Minibinder variants against (S)-1-phenylethanol dehydrogenase

The target was (S)-1-phenylethanol dehydrogenase, a bacterial enzyme.

Target sequence: MNTPSSSSGRLSGRTALVTGSTRGVGRLVAEAIAREGAARVLVHGRSEEACAETVRLVRAAGAEAIALTAELSDPAQVEALADRVLALGGVDILYNNAAVMHPWRESIDLHTQRDWEWSFQVNVFALVRLCARLIPSMRAKRWGRIVNVTSGIDKTPQLAGYGSSKWAVDKFTDDLAAELKGSGVIVSRLDPGWLRTDLGGQHAPNAPETVLPGALVPVLLPDDAAGGQFFRAQDYSKSGG

Starting binder, a helical minibinder of 74 residues: MSKIEQVIESIANSEEQYELLKKLKEKEPDKMEKSLIEPYEEGDLHKVGILAMGYAQKFLPEEENIQEVFSDYL

This is the structural model for those sequences.
Amino acid sequence: MNTPSSSSGRLSGRTALVTGSTRGVGRLVAEAIAREGAARVLVHGRSEEACAETVRLVRAAGAEAIALTAELSDPAQVEALADRVLALGGVDILYNNAAVMHPWRESIDLHTQRDWEWSFQVNVFALVRLCARLIPSMRAKRWGRIVNVTSGIDKTPQLAGYGSSKWAVDKFTDDLAAELKGSGVIVSRLDPGWLRTDLGGQHAPNAPETVLPGALVPVLLPDDAAGGQFFRAQDYSKSGG
Amino acid sequence: MSKIEQVIESIANSEEQYELLKKLKEKEPDKMEKSLIEPYEEGDLHKVGILAMGYAQKFLPEEENIQEVFSDYL
């Protein structure tokens, strides 16, 4: 007899948006949210084709899946994404996973304005705008979980635009958590750490366990949990190095 | 297996990542090895992955999908 695990159903009836969920951490999280009983997972990527496998996995896990396409480096598309999410009734869970990283620059004089603009538009501004647009409906329901994916990378000046963008997310999350205190909406930070994301291929270790269950911990927080907490996904796994 | 090949085996999470890292090794083996070995030996595989992605973006500009392929490092 195949019965759900004791963790099945913990997100029963919830709707989620997971940005950057066409593969990797985002795909694993989208599928895991569905396995926890979510009614709907909004899958985000830059094309419907890129979203297709995650949509299939979410549906196989029992949730409705809808692909929402948006290029997050384009502010107008960020606003359009938010419009579509609200037209679908909003979400209970916003998992801000999408990110970009500029090329390696050997020294500070080789960093470009474009490196920093791109990093901040995707990693910071899109994330902030989605929070600003989607939180009001969560607050009205007095329930929400927001996870802002950050990085524990430190002292890596060759990637400073990326690293600075992730620190900006950290600061924004702290300030947002202070605003949301008592509202029923809890915002957290998650560092996915090193990942093994093999779901079936050679050299692709099938290791959703390395980012899971840790990546879902902030989504599954009890209603009285403090906001602004920092979660390292690998603290919940024994396979990290 | 060489040390850099061990690094590639340790950080590749997909066949696509593995193939791109192999191309990177062929194109810039000395630079890849110098940059990745120390953090690898320190056990910081996340940093190794981030650095490798940054190098791939610099040295494999013809590859259209590096951001997407390595998105799980970010």

The site lay mostly in the target's loops, including A99 to E106, I153 to L159 and the stretch around W194 and H203, with helices supplying W118, Y162 and K166. All structures here were computed rather than measured, as was every verdict on whether an edit strengthened, weakened or preserved binding. Each design was built from, and compared with, the best one so far, called the parent sequence.

1. G54W+Y55W changed neighbors in binder helix 4, where G54 shared a backbone hydrogen bond with target W104 and Y55 leaned against that residue. With these edits, binding was predicted to be poorer. The binder could not be placed reliably, so no new contacts explain the result, though a tryptophan may not fit where glycine lets two backbones meet.

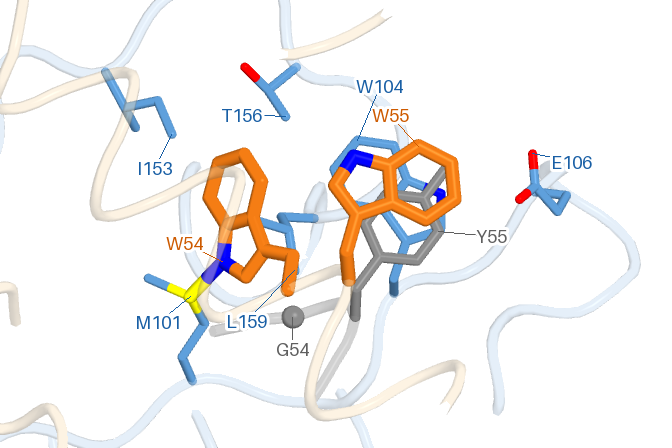
G54W+Y55W, with old side chains in gray, new ones in orange and target residues, including M101, W104 and L159, in blue. Dashes in these pictures mark polar contacts in a single prediction; the discussion ignores those that don't recur across predictions.

2. I50L+Y73L combined edits in helices 4 and 5. Binder I50 nestled among target M101, I153 and Y162, while Y73 had no lasting partner. The computed binding outlook was positive, and both edits entered the parent sequence. L50 kept the same neighbors, L73 reached target W194, and the backbone of binder L74 gained a hydrogen bond to target K166. Added nonpolar contact plausibly helped, but neither edit was tested alone.

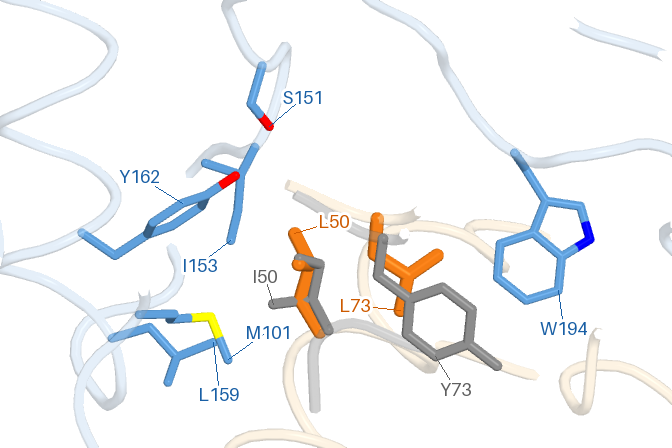
I50L+Y73L with target M101, I153, Y162 and W194.

3. E16H replaced a helix 2 glutamate that formed a salt bridge with target R23. Following the edit, the complex was modelled as less stable. H16 made no consistent contact, probably because a shorter, mostly neutral histidine cannot stand in for a carboxylate opposite arginine.

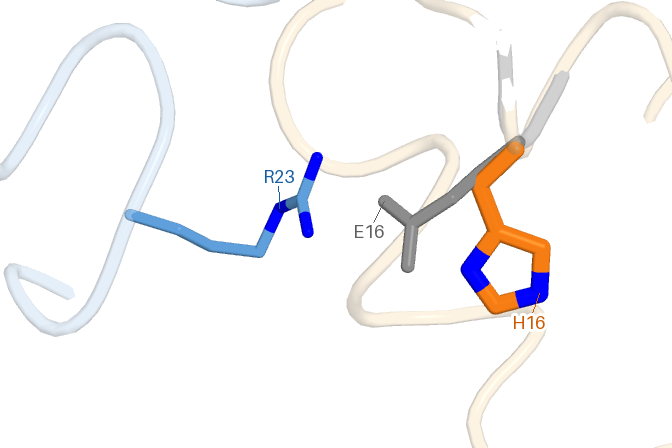
E16H with target R23.

4. Y55M exchanged the helix 4 tyrosine lying against target W104. This binder was expected to bind far more avidly than the parent sequence, and M55 was carried forward. Methionine still touched W104. Elsewhere, binder N13 and K47 gained hydrogen bonds to the backbones of target N206 and D154, respectively, and K47 left target T156. A slim, flexible side chain may have let the helix settle more comfortably than a ring did.

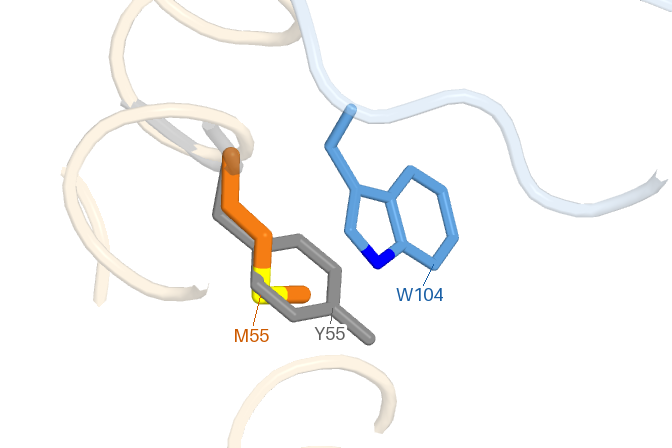
Y55M with target W104.

5. L45F+Q67T altered binder L45, which touched target W194, and Q67 in helix 5, which contacted target V100 and W118 and hydrogen-bonded to the M101 backbone. Predicted affinity fell far below that of the parent sequence. No trustworthy arrangement of the complex emerged, so the cause is uncertain, but losing glutamine's reach is one possibility.

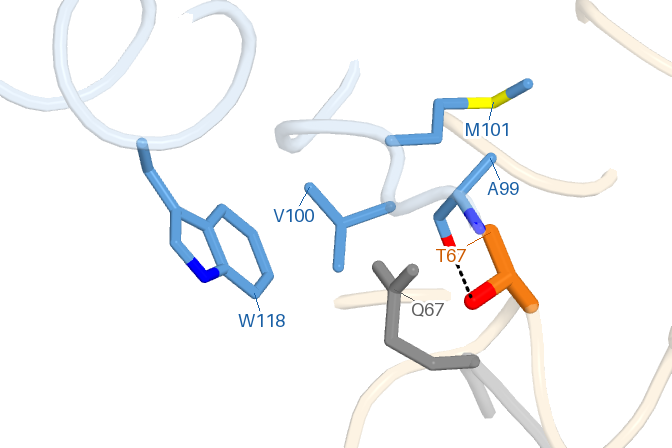
Q67T with target A99, V100, M101 and W118.

6. E16N+L45S changed the binder's salt-bridge partner for target R23 and its leucine beside target W194. The computed effect on binding was strongly unfavorable. N16 lost R23, although S45 still touched W194. Binder K47 and E68 gained contacts, but the hydrogen bonds from binder N13 to target N206 and binder L74 to target Y162 disappeared. The missing charge probably contributed, as in design 3, and serine's small nonpolar surface may have added to the cost.

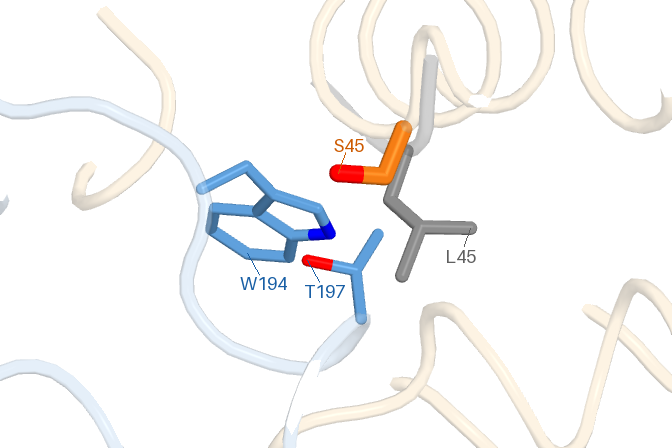
L45S with target W194 and T197.

7. M55V+Q57T put two beta-branched residues in helix 4. Binder M55 had rested on target W104, while Q57 touched target P103 and hydrogen-bonded to the backbones of M101 and H102. With this pair, binding was predicted to be much poorer. V55 kept W104 and T57 kept P103, but those hydrogen bonds vanished, and new contacts from binder S35 and K58 did not compensate. Threonine was probably too short, and beta branching also tends to weaken helices.

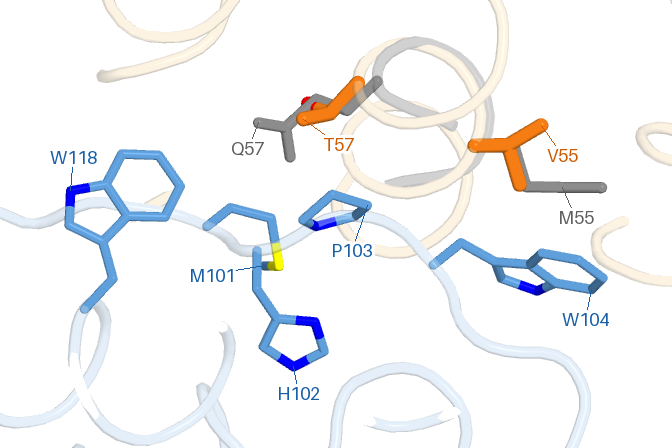
M55V+Q57T with target M101, H102, P103 and W104.

8. K58I+L74I replaced a lysine near the like charge of target R105, along with the binder's last residue. That leucine sat among target A99, V100, M101 and Y162, its backbone hydrogen-bonding to Y162 and K166. The modelled binding outlook was negative. I58 only grazed target P103 to R105, and I74 kept its nonpolar neighbors but lost the Y162 hydrogen bond. That loss may have outweighed any relief from charge repulsion.

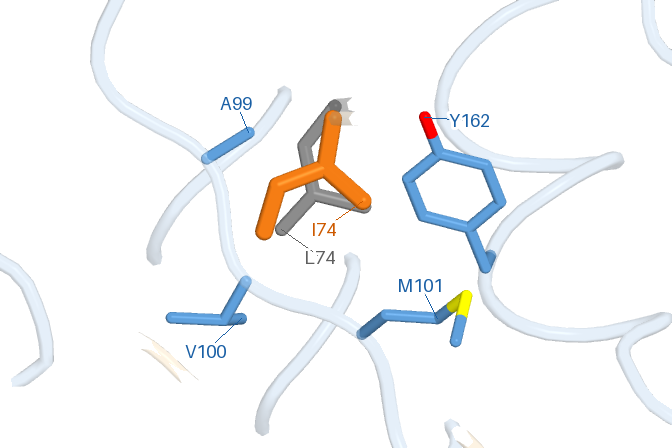
L74I with target A99, V100, M101 and Y162.

9. K58V+Q67T changed the same lysine near target R105, plus the glutamine that engaged target V100, M101 and W118. The resulting complex was predicted to be much less stable. V58 met target P103 and W104, but T67 merely brushed W118, and binder L74 lost its hydrogen bond to target Y162. Both designs containing Q67T fared badly, which points to the shortened side chain without isolating it.

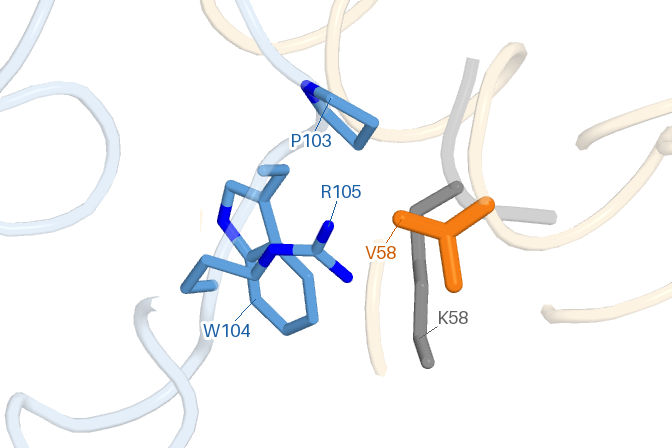
K58V with target P103, W104 and R105.

10. S35Y+L45W enlarged a helix 3 serine that skimmed target W104 and the helix 4 leucine on target W194. The binder was expected to bind more avidly than the parent sequence, and both edits were kept. Y35 lay against target W104, E106 and Q158 and hydrogen-bonded to E106, while W45 met target R196. Binder K34 gained a salt bridge to E106, binder E15 a hydrogen bond to target H203, and binder N13 traded target N206 for W194. The larger rings probably covered more of the site, though their separate contributions are unknown.

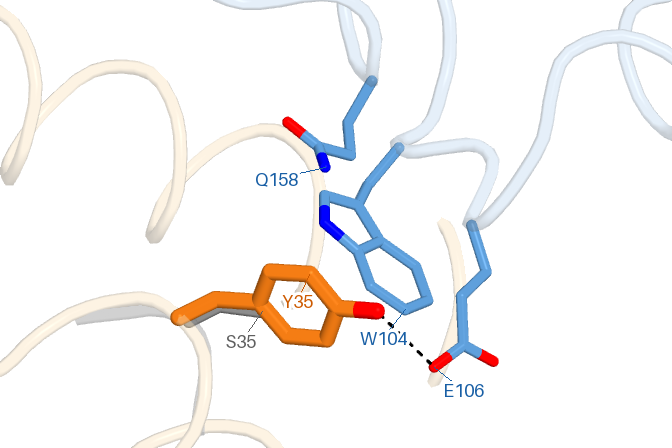
S35Y with target W104, E106 and Q158.

11. S10E placed an acid in helix 1, where serine touched target R196. Predicted affinity stayed about level, and the parent sequence was unchanged. E10 formed no salt bridge with R196 and only brushed target W194, while binder D72 picked up target G24 and V25. A nearby opposite charge evidently does not guarantee a pairing.

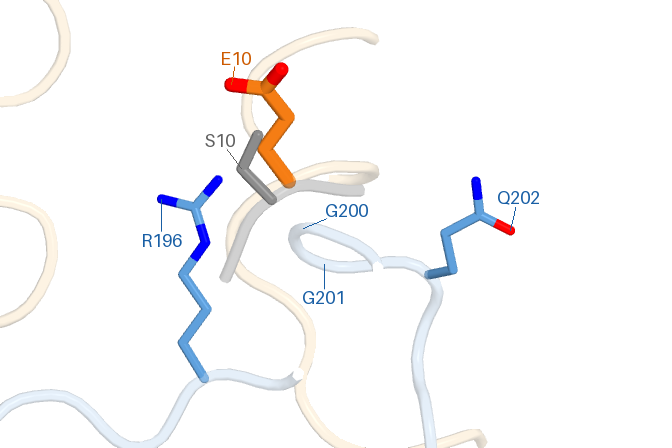
S10E with target R196, G200, G201 and Q202.

12. Y40D replaced a helix 3 tyrosine in faint contact with target R196. Its computed effect on binding was unfavorable. D40 had no regular target partner, although binder E42 gained a salt bridge to R196. These contacts do not explain the decline.

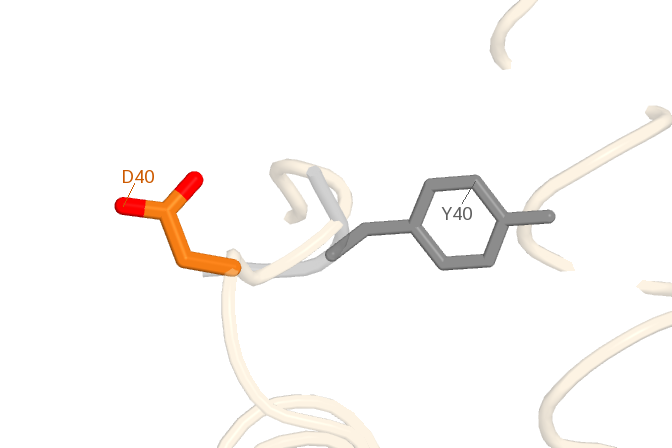
Y40D, with the old binder laid onto the new pose and no target residue near enough to draw.

13. E15Y+Q57M changed two hydrogen-bonding binder residues: E15, paired with target H203, and Q57, paired with the backbones of target M101 and H102. With both edits made, binding was predicted to be poorer. Y15 found no stable partner, and M57 touched target M101, H102, P103 and W118 without those hydrogen bonds. Methionine has the length of glutamine but lacks its amide, so nonpolar contact may be a poor substitute here.

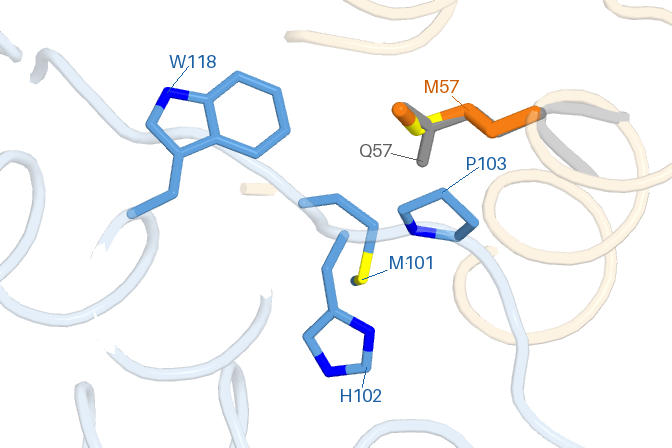
Q57M with target M101, H102, P103 and W118.

14. M55W+L73F put aromatic rings at the binder positions facing target W104 and W194, respectively. The predicted binding outlook was strongly negative. Both rings kept those partners, but binder K34 and Y35 lost their hold on target E106. Extra bulk beside W104 may have displaced helix 3, which would fit methionine's advantage over tyrosine, though F73 could share the blame.

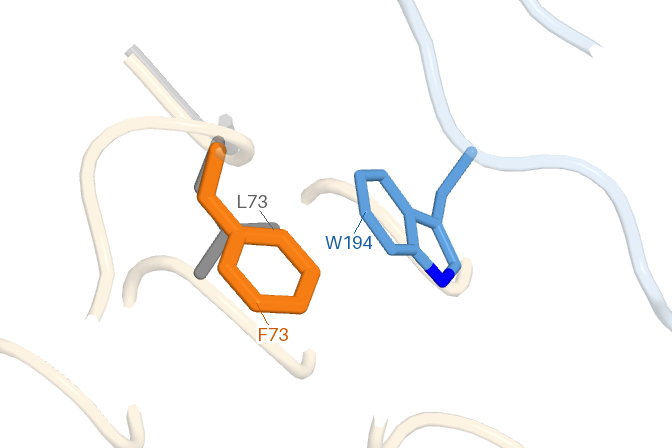
L73F with target W194.

15. Q57V+D72I replaced the glutamine bonded to the backbones of target M101 and H102 and a helix 5 aspartate touching target P208. Following these edits, the modelled complex was far less stable. V57 retained only target P103, and binder Q67 lost target W118, even as I72 spread across target G24, V25, W194 and P208. The missing hydrogen bonds at position 57 were again a likely cause.

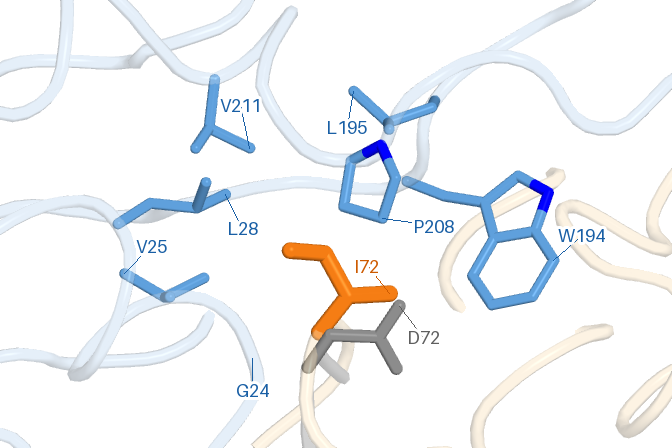
D72I with target G24, V25, W194 and P208.

16. E15D shortened the helix 2 acid that lay against target H203 and hydrogen-bonded to it. Computed affinity was essentially retained, and the parent sequence kept E15. D15 preserved the hydrogen bond, suggesting that either carboxylate can serve.

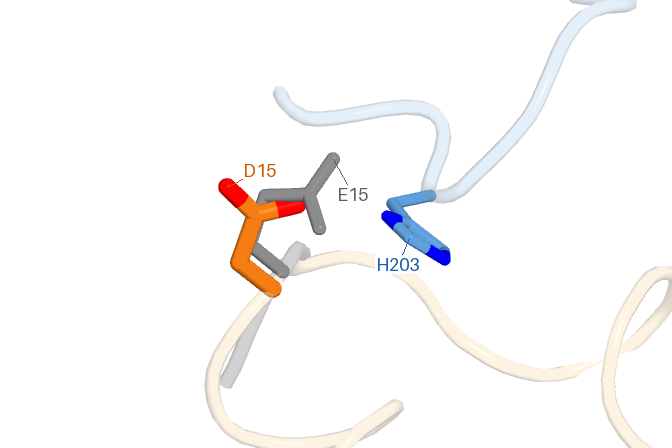
E15D with target H203.

17. M53V+L74I changed the helix 4 methionine against target M101 and the terminal leucine among target A99, V100, M101 and Y162. The predicted effect on binding was unfavorable. Both new side chains kept those neighbors, but the I74 backbone lost its hydrogen bond to target K166. Each design with L74I gave up a terminal hydrogen bond, hinting that beta branching shifts the end of the chain.

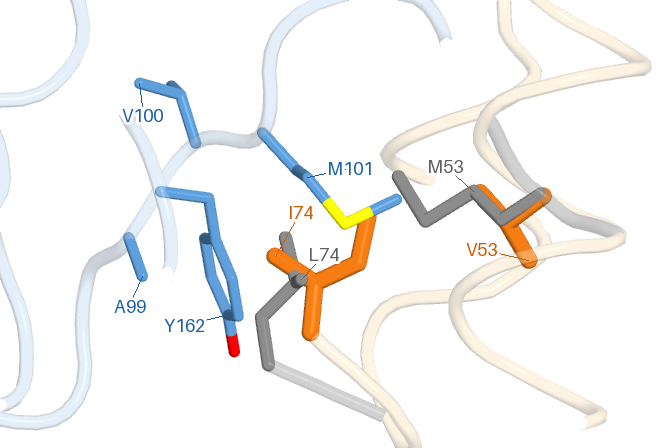
M53V+L74I with target A99, V100, M101 and Y162.

Design 10 ranked highest overall, carrying S35Y+L45W+I50L+Y55M+Y73L. It was predicted to bind far better than the starting binder, and its interface was modelled with confidence.

Final sequence: MSKIEQVIESIANSEEQYELLKKLKEKEPDKMEKYLIEPYEEGDWHKVGLLAMGMAQKFLPEEENIQEVFSDLL

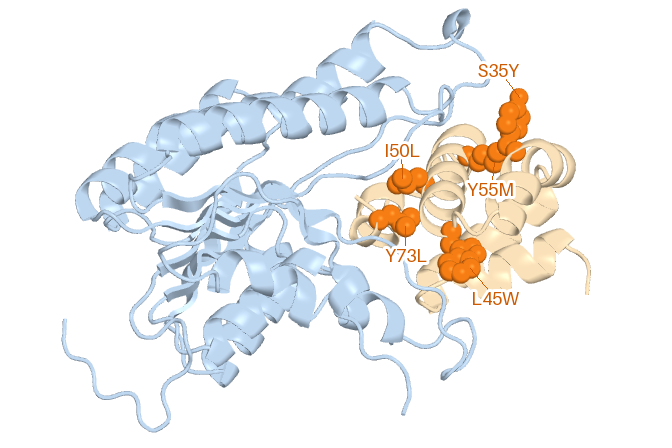
The whole final complex, with the target in pale blue, the binder in pale orange and side chains that differ from the start as orange spheres.

The predictions favored a binder that hydrogen-bonds to the target's backbone from M101 to W104, using G54, Q57 and Q67. Around those bonds they favored aliphatic side chains: binder L50, M53 and L74 near target M101, L73 against target W194 and, most clearly, a flexible M55 against target W104. At the edges, they favored binder E16 opposite target R23, either acid at binder position 15 for target H203, and the binder pair Y35 and W45, reaching target E106 and R196.

They disfavored removing the charge at binder position 16, placing an aromatic ring at 55 and exchanging Y40 for aspartate. Designs that replaced G54, Q57 or Q67, or put isoleucine at 74, also ranked lower, although each carried a second edit. Added nonpolar contact did not rescue the designs that gave up the glutamines' hydrogen bonds to the target's backbone.